The most distinctive residue at this site was a serine, set in the glycine-flanked motif where esterases typically carry their nucleophile. It belonged to the target, an esterase from Brochothrix, and the starting design was a 94-residue minibinder.

Target sequence: MALLKLNFYSQHLGMATNVNVLFPEQAIEEELQLVYLLHGLSDDSNAWLNNSSVSRYIMGKPIVVVMPEVGRSFYHDIGEGANYYRYLSEELPKQIAYFINRRIPSDRTHVMGLSMGGFGALKWGLNQADKFATVGSFSGAMYLEQLWEDDANRNTEFTRLFGKKENISQSVNDLEHAYCHAEKVNPQLVVRQYCGDLDYLYKYNQRLKTFAEQRALDYRFSIGQGESHTWSYWDKSLARALREIY

Starting binder: GDEVFAAMEQFMVATIAELRRRGESREFIDYLQKSLDDARAQRAEVRALRAEGDSPEYREALAKLRKNVANFLENTQQPLRMSRAALDALLALL

Computed backbone of the complex, before any changes:
């Protein structure tokens, strides 16, 4: 198992950025799986390495794990050279293919994430459903318009990121809109959602469940009984999600 | 009054300490801590404006403080296993 610590200039970000990659050097001749593993609001590209057993879960398996860094952007194009969604969706896959000298097809490509990264995984995976086999969300910070309305403490940051609440609807940040798109573009897409029933984001995760259960994608919501917004739960949930892809 | 917000501040402090002890993520703890820090600043602002009498500025500052504390209570209801009735009783104090 190799750990690649990449630092490269991003055109969409207008700056150097960090990416950590777990690469299965001993399984290079096998059909590789690719997992983009997205961090939360207060984290960086090291968070999953420092707080989970991801390296142990993929040991000896042909799985590449890519952990990018997006600051507090909510994986959104903020403008003025801070275009984190275009960086993620257009630039990062090309850079990874270049650095690992391998193009991994969409039916072996997956995206997963926690909290802000759970939103990011759903945003990217649903809006570009033809690029992915699986989307995984761990305690996702979803339904930004409702989260913004419910929590005045987010007003300054969300205004800076998104402008107005009305800009969320029917945009790439509208997960229900993205979900309907995903059904059309890739009806084989697998969606896996995880959230503890003591997590402060639980009600937003229940809202997605209510919506998604009326839809056609292969969807499952795993509720953690007595679990909260913790790395212990996210680590355990990651292990389950990875067992499903390999 | 101010006594209610003093009590709510103490509740916010105790809640953050308890959730930290339980191993809640840094993301959530830092979020709650920011809410507490903002509430302290907002309470100081409300006190200063009240000393000048009832005004639109005072009422707006007080509404902001109430909303911040209410958001904290709503966001901690689930992890504290607080009943809806208990939460509504706390919100009614604001």
């Amino acid at each position: 198992m190799a750990l690649l610590k990449l630092n490269f200039y991003s055109q969409h970000l207008g700056m150097a950025t960090n990416v950590n990659v777990l690469f299965p050097e001993q399984a290079i001749e096998e059909e590789l799986q690719l997992v983009y593993l997205l961090h939360g609001l207060s984290d960086d590209s090291n968070a999953w390495l420092n707080n989970s057993s991801v390296s142990r879960y993929i040991m000896g398996k042909p799985i590449v794990v890519v952990m990018p860094e997006v600051g507090r952007s909510f994986y959104h194009d903020i403008g003025e050279g801070a275009n984190y969604y275009r960086y993620l969706s257009e630039e990062l896959p090309k850079q990874i293919a270049y650095f690992i000298n391998r193009r991994i097809p969409s039916d072996r490509t997956h995206v997963m994430g926690l909290s802000m990264g759970g939103f990011g995984a759903l945003k990217w995976g649903l809006n570009q459903a033809d690029k992915f086999a699986t989307v995984g969300s761990f305690s996702g910070a979803m339904y930004l318009e409702q989260l913004w309305e419910d929590d005045a403490n987010r007003n300054t940051e969300f205004t800076r990121l998104f402008g107005k609440k009305e800009n969320i609807s029917q945009s790439v940040n509208d997960l229900e809109h993205a979900y309907c798109h995903a059904e059309k573009v890739n009806p084989q897409l697998v969606v896996r959602q995880y959230c503890g029933d003591l997590d402060y984001l639980y009600k937003y995760n229940q809202r997605l469940k209510t919506f998604a259960e009326q839809r056609a994608l292969d969807y499952r919501f795993s509720i953690g009984q007595g679990e909260s917004h913790t790395w212990s739960y996210w680590d355990k949930s990651l292990a389950r999600a990875l067992r499903e892809i390999y | 009054g101010d006594e209610v917000f003093a009590a709510m501040e103490q509740f916010m402090v105790a809640t953050i300490a308890e959730l930290r002890r339980r191993g809640e993520s840094r993301e959530f703890i830092d979020y709650l801590q920011k809410s507490l820090d903002d509430a302290r600043a907002q309470r100081a602002e409300v006190r200063a404006l009240r000393a000048e009498g009832d005004s639109p500025e005072y009422r707006e500052a007080l509404a902001k403080l109430r909303k911040n504390v209410a958001n904290f209570l709503e966001n901690t209801q689930q992890p504290l296993r607080m009943s809806r009735a208990a939460l509504d009783a706390l919100l009614a104090l604001l």

All structures and effects on binding here were computational predictions, not measurements. Each round edited the parent sequence, meaning the best design up to that point, and was judged against it.

## Round 1: Phe28Ala

Phe28Ala made predicted binding weaker. Phe28, in the binder's second helix, had rested against target Tyr200, whereas alanine touched target His229 instead. A methyl group was probably too small to replace the contact between aromatic rings.

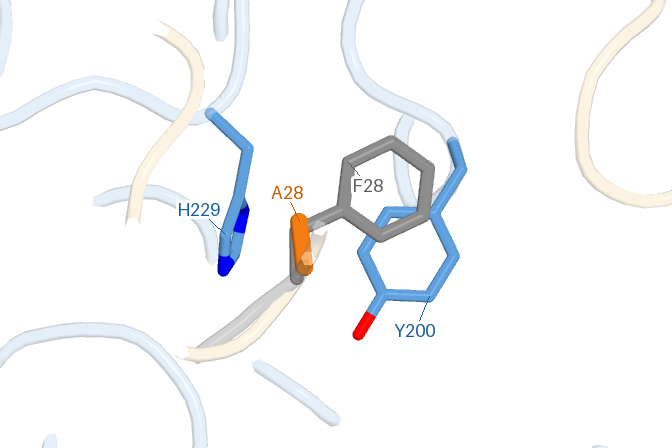
Phe28Ala with target Tyr200 and His229, showing the old side chain in gray, the new one in orange and target residues in blue. Each close-up shows one of several predicted models, with close polar atoms joined by dashes; the description keeps to bonds found in a majority of the models.

## Round 2: Glu24Pro

In the Glu24Pro variant, the modelled interaction was greatly weakened. Glu24, in the binder loop before helix 2, had hydrogen-bonded to target Ser228. The variant could not be placed reliably, perhaps because proline both removed that bond and constrained the loop's backbone.

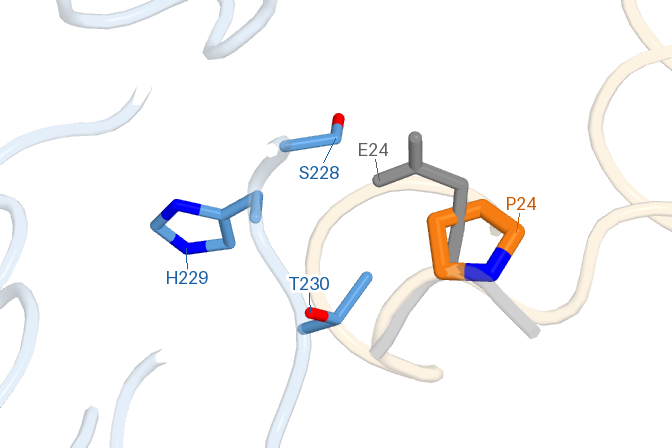
Glu24Pro with target Ser228, His229 and Thr230.

## Round 3: Ser25Asp, Glu27Lys, Asp38Gln, Asn71Ser

With Ser25Asp, Glu27Lys, Asp38Gln and Asn71Ser in the binder, predicted binding went down. Binder Asp25 kept the backbone-to-backbone bond with target His229 but lost serine's additional hydrogen bond. Binder Lys27 traded a hydrogen bond to the target's signature serine, Ser115, for a salt bridge with target Asp43.

The bond from binder position 71 moved from target Asp151 to the Ala152 backbone, and binder Gln38 only grazed target Asn153. The new contacts apparently did not repay the losses, though no single edit could be blamed.

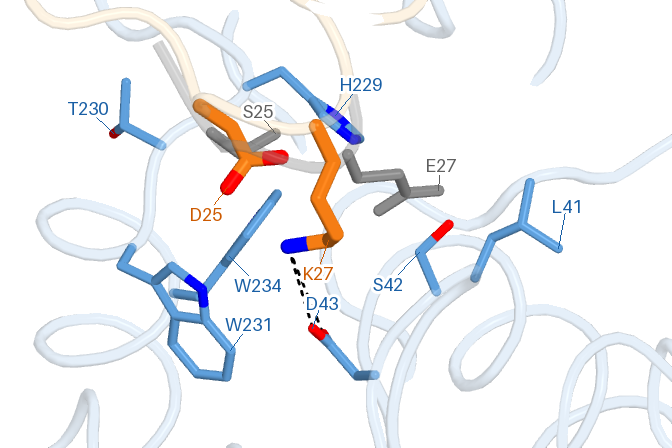
Glu27Lys and Ser25Asp with target Leu41, Ser42, Asp43, His229 and Trp234.

## Round 4: Phe28Tyr

Between the parent sequence and the Phe28Tyr variant, neither was predicted to bind better. Both rings lay against target Tyr200, and the added hydroxyl found no partner. Phenylalanine stayed.

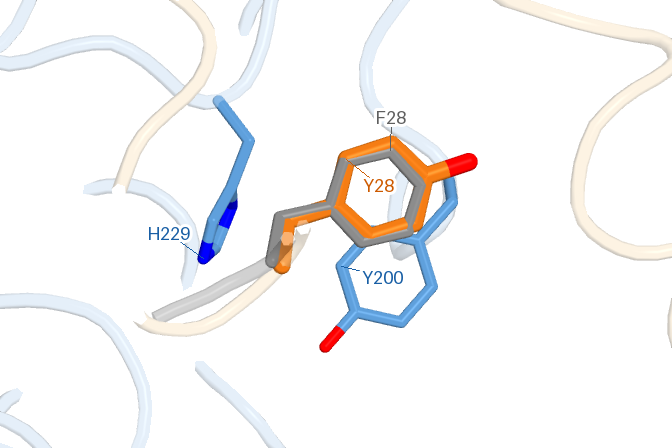
Phe28Tyr with target Tyr200 and His229.

## Round 5: Glu24Lys

Glu24Lys made computed binding much weaker, leaving no dependable model of the complex. Lysine's positive side chain cannot accept a hydrogen bond from target Ser228 as glutamate can. Since a flexible residue also fared badly here, proline's rigidity was probably not the whole story in round 2.

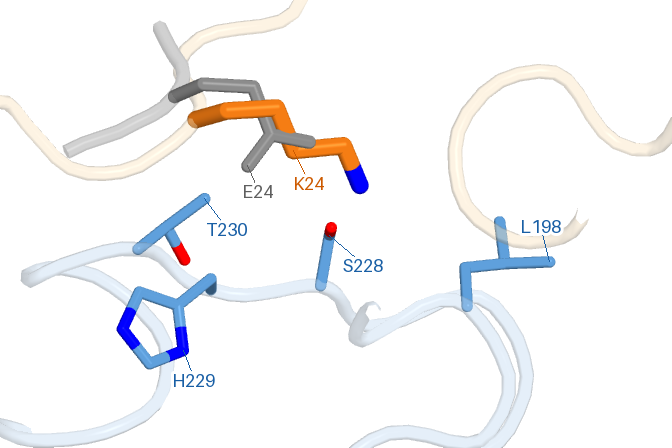
Glu24Lys, overlaid on the parent's pose, with target Leu198, Ser228, His229 and Thr230.

## Round 6: Asp38Gly

In the Asp38Gly variant, the predicted interaction was preserved. Asp38, in binder helix 2, had no stable contact to lose. Elsewhere, binder Lys34 came near the like charge of target Arg72, and contacts with target Ala152 and Asp199 dropped away, at no evident net cost. The edit was not kept.

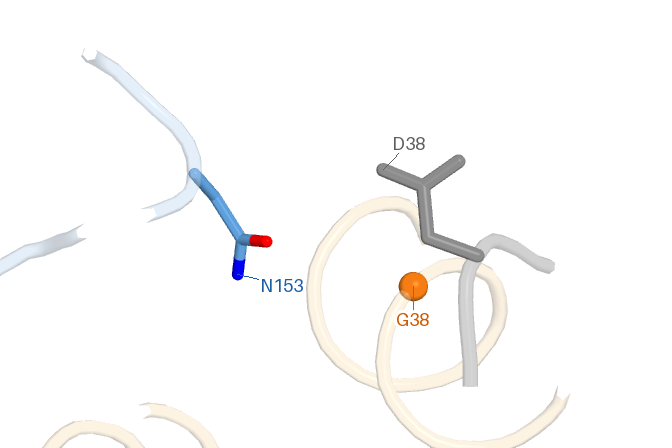
Asp38Gly with target Asn153.

## Round 7: Ser25Thr, Asp30Asn, Asn71Ser, Arg81Asp

When Ser25Thr, Asp30Asn, Asn71Ser and Arg81Asp were made together, expected binding went down. In the binder, Thr25 kept serine's bonds and added a contact with target Thr230, Asn30 had no steady partner, and Asp81 still touched target Leu198. Binder Ser71 gave up target Asp151 for the Ala152 backbone. Asn71Ser had also featured in round 3, which made it a suspect, but it was never tested alone.

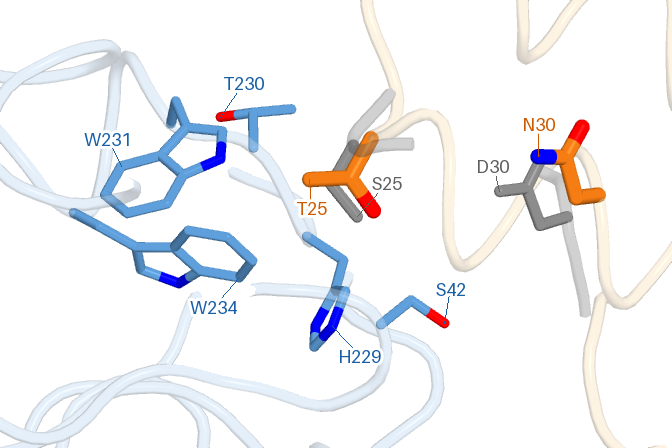
Ser25Thr and Asp30Asn with target Ser42, His229, Thr230 and Trp234.

## Round 8: Gln78Ala

Of the parent sequence and the Gln78Ala variant, the better predicted binder was the variant. Gln78, in binder helix 3, had hydrogen-bonded to the target's Asp197 backbone and touched its Leu198, Asp199 and Tyr202. Alanine kept only Leu198, a suitable partner for a methyl group.

Meanwhile, binder Phe28 gained contact with target His229, and binder Tyr31 with target Tyr200. The smaller side chain may have let those rings settle closer, outweighing the lost bond. Ala78 was carried forward.

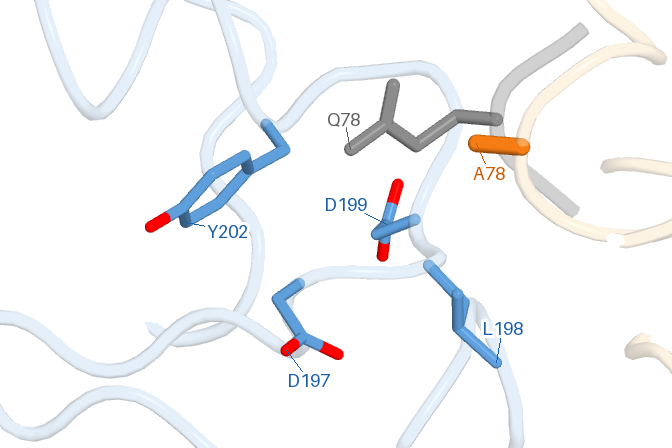
Gln78Ala with target Asp197, Leu198, Asp199 and Tyr202.

## Round 9: Lys34Met

Lys34Met made no real difference to predicted binding. Either side chain at this helix 2 position only brushed target Asn153, so removing the charge seemingly had little to act on. Lysine remained in the parent sequence.

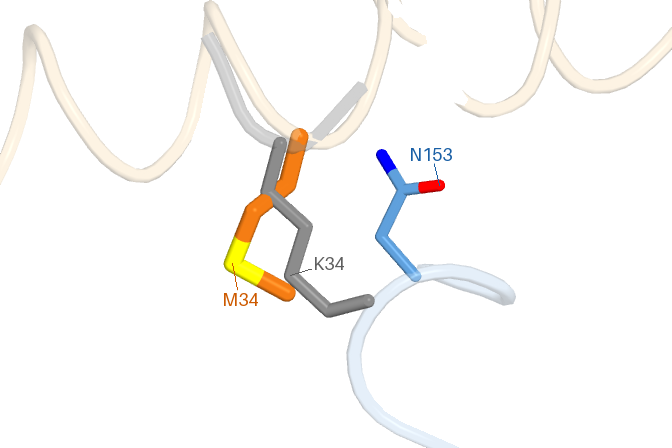
Lys34Met with target Asn153.

## Round 10: Ser35Thr

In the Ser35Thr variant, the computed interaction was weakened. The hydrogen bond to target Asn153 survived, but both aromatic contacts gained in round 8 disappeared. Threonine's extra methyl, branching close to the backbone, may have nudged binder helix 2 out of its closer fit.

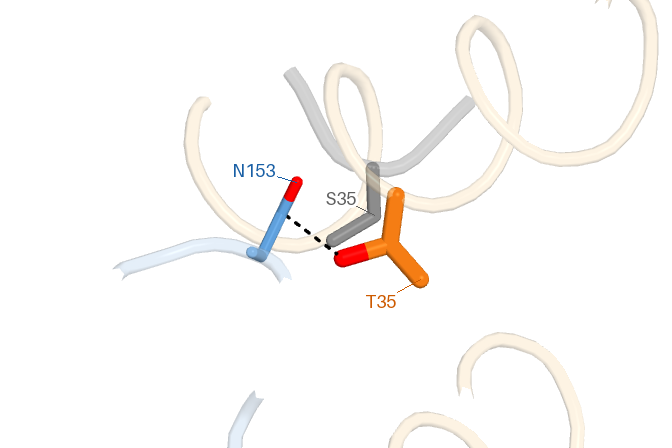
Ser35Thr with target Asn153.

## Round 11: Asn71Lys

With Asn71Lys in binder helix 3, predicted binding went up. In this parent, the asparagine hydrogen-bonded to the backbone of target Asp150. Lysine kept that bond and also lay against target Asp150 and Asp151. A long, positive side chain plausibly suited this acidic patch, despite the like charge of target Lys203 nearby. The edit joined the parent sequence.

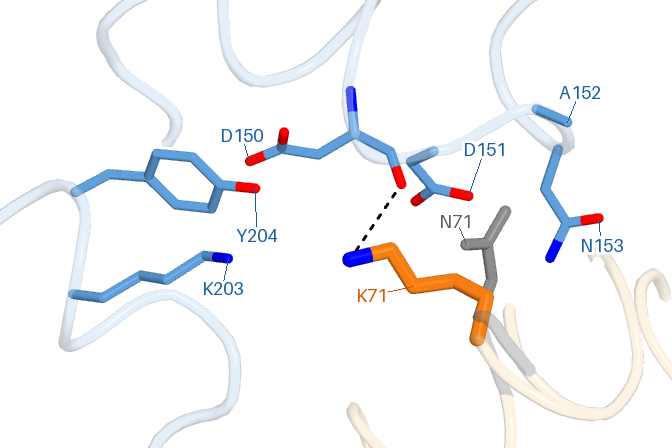
Asn71Lys with target Asp150, Asp151, Ala152 and Lys203.

## Round 12: Glu27Arg, Phe28Val, Asp30Trp, Ala78Thr

Set against the variant carrying Glu27Arg, Phe28Val, Asp30Trp and Ala78Thr, the parent sequence was by far the better predicted binder. The variant's placement was too uncertain to read contacts from. The edits replaced the partner of target Ser115, removed a ring from target Tyr200, and added bulk near target Ser42 and Leu198. Any of these could have contributed.

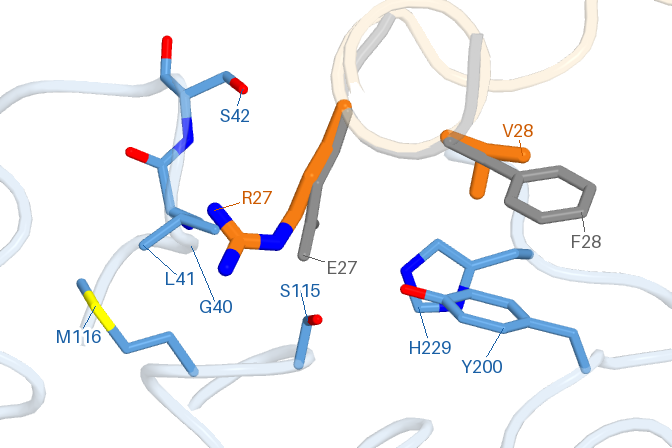
Glu27Arg and Phe28Val, overlaid on the parent's pose, with target Leu41, Ser115, Tyr200 and His229.

## Round 13: Tyr31Ser

Tyr31Ser made modelled binding weaker. From binder helix 2, tyrosine had hydrogen-bonded to target Asp151 and pressed against both it and target Tyr200. Serine only skimmed target Asn153. It still offered a hydroxyl, but apparently lacked the ring's reach and surface.

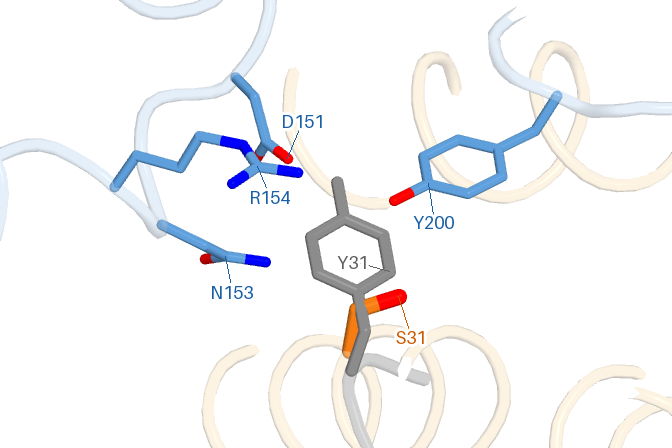
Tyr31Ser with target Asp151, Asn153, Arg154 and Tyr200.

## Round 14: Ser25Leu, Glu27Lys, Lys71Arg, Asn75Leu

In the variant with Ser25Leu, Glu27Lys, Lys71Arg and Asn75Leu, the predicted interaction was severely weakened, and no trustworthy arrangement emerged. The replaced residues had engaged target His229, Ser115, Asp150 and Tyr200, respectively. As in rounds 3 and 12, a positive residue at binder position 27 accompanied a loss, though always alongside other edits.

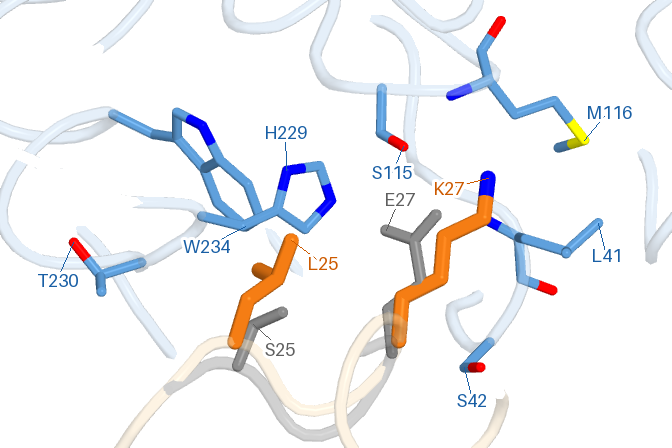
Glu27Lys and Ser25Leu, overlaid on the parent's pose, with target Leu41, Ser115, His229 and Trp234.

## Round 15: Gly23Phe

With Gly23Phe in the binder loop, expected binding fell sharply. Both residues made only glancing contact with target Thr230, so local contacts did not explain it. Farther away, binder Lys71 lost target Asp151, and binder Asn75 lost target Tyr200. The loop may have needed a backbone shape that glycine adopts more easily.

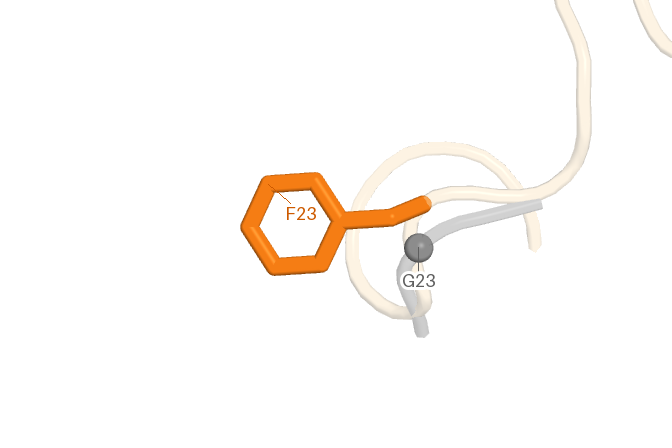
Gly23Phe, with no target residue near enough to be drawn.

## Round 16: Phe28Tyr

Of the updated parent sequence and its Phe28Tyr variant, the parent was predicted to bind better. Tyrosine kept the contacts with target Tyr200 and His229, but binder Asn75 came off target Tyr200, and binder Arg81 off target Leu198. The same edit had been neutral in round 4, so the fit with binder Ala78 and Lys71 may have left less room for a hydroxyl.

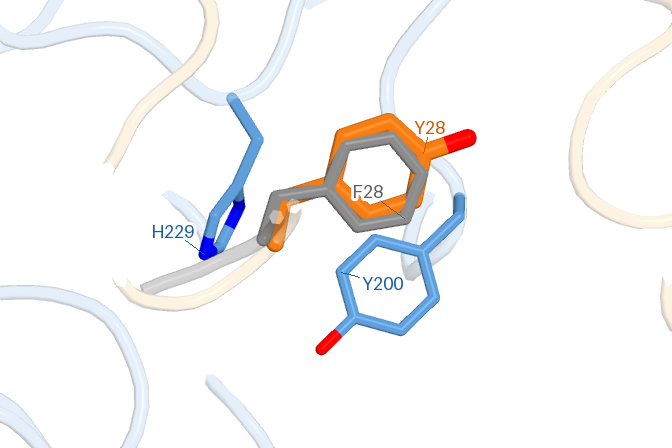
Phe28Tyr with target Tyr200 and His229.

## Round 17: Lys34Met, Asp38Asn, Lys67Gln, Lys71Asn

Together, Lys34Met, Asp38Asn, Lys67Gln and Lys71Asn made predicted binding stronger. Binder Met34 and Asn38 both settled against target Asn153, which their predecessors had hardly reached, and Asn38 hydrogen-bonded to it. Binder Gln67 had no lasting contact, while the restored Asn71 only grazed target Asp150 and Asp151.

A better fit around target Asn153 was a plausible reason, since two amides can each donate and accept hydrogen bonds. Still, Lys34Met alone had been neutral earlier, and no one edit could take the credit. All four were carried forward.

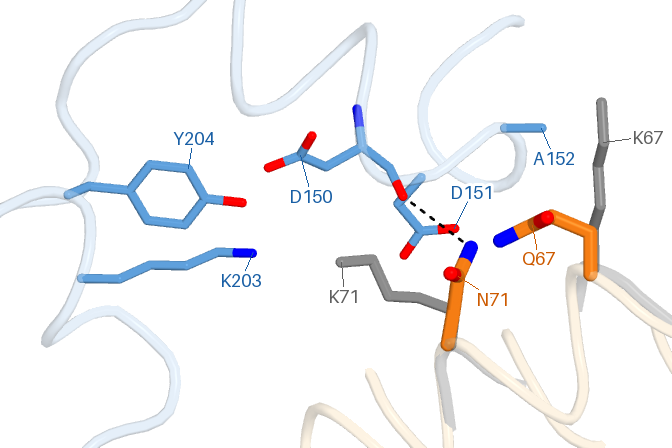
Lys71Asn and Lys67Gln with target Asp150, Asp151, Ala152 and Lys203.

## Round 18: Glu24Thr

In the Glu24Thr variant, the modelled interaction was weakened. Threonine lost the bond to target Ser228 and made only faint contact with target His229 and Thr230. Along with the proline and lysine results, this suggested a need for both glutamate's reach and its carboxylate.

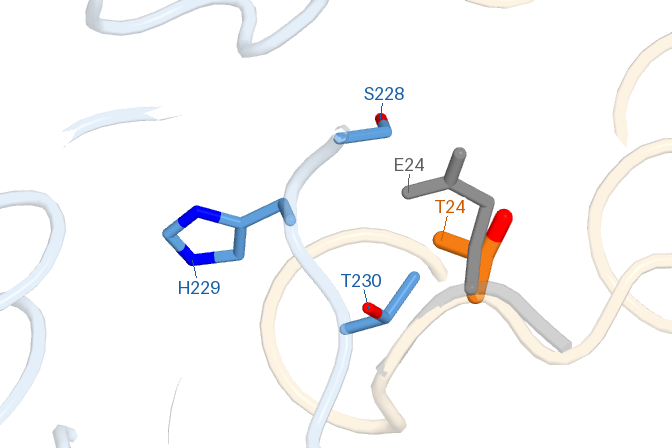
Glu24Thr with target Ser228, His229 and Thr230.

## What this target wanted

The best design came from round 17 and was predicted to bind far better than the start, with a confidently modelled interface. It carried Lys34Met, Asp38Asn, Lys67Gln and Gln78Ala, with position 71 back at asparagine.

Final binder: GDEVFAAMEQFMVATIAELRRRGESREFIDYLQMSLDNARAQRAEVRALRAEGDSPEYREALAKLRQNVANFLENTQAPLRMSRAALDALLALL

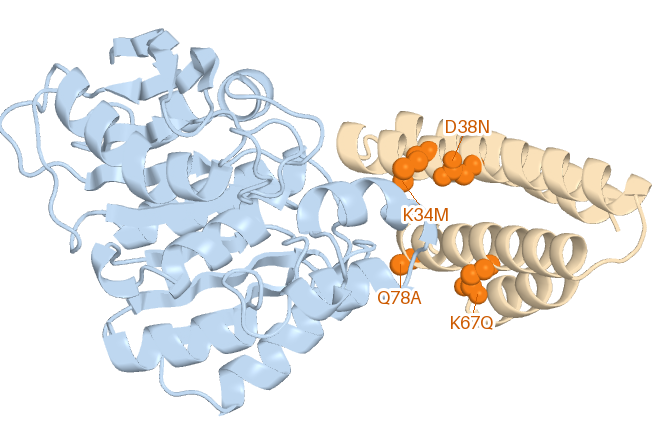
The final complex, with the target pale blue, the binder pale orange and side chains that differ from the start as orange spheres.

In the binder's loop, the predictions favored glycine at 23, glutamate at 24 for target Ser228, and a small hydroxyl residue at 25 against target His229 and Trp234. In helix 2, the best model had Glu27 bonding to target Ser115 and His229, and the unedited Arg26 forming a salt bridge with target Asp43. Aromatic rings were preferred around target Tyr200: phenylalanine at binder position 28, and tyrosine at 31, which also bonded to target Asp151.

Target Asn153 was best served by compact polar partners, binder Ser35, Asn38 and Asn68, with Met34 alongside. Binder Asn75 lay against target Tyr200, and a small nonpolar residue at 78 suited target Leu198. Lysine at binder position 71 helped in one background but was dispensable.

The predictions argued against replacing binder Glu24, adding bulk at 23, branching at 35, removing either aromatic ring, or adding a hydroxyl at 28 in the refined interface. Less certainly, because these edits only came in groups, they also disfavored serine at 71 and a positive charge at 27.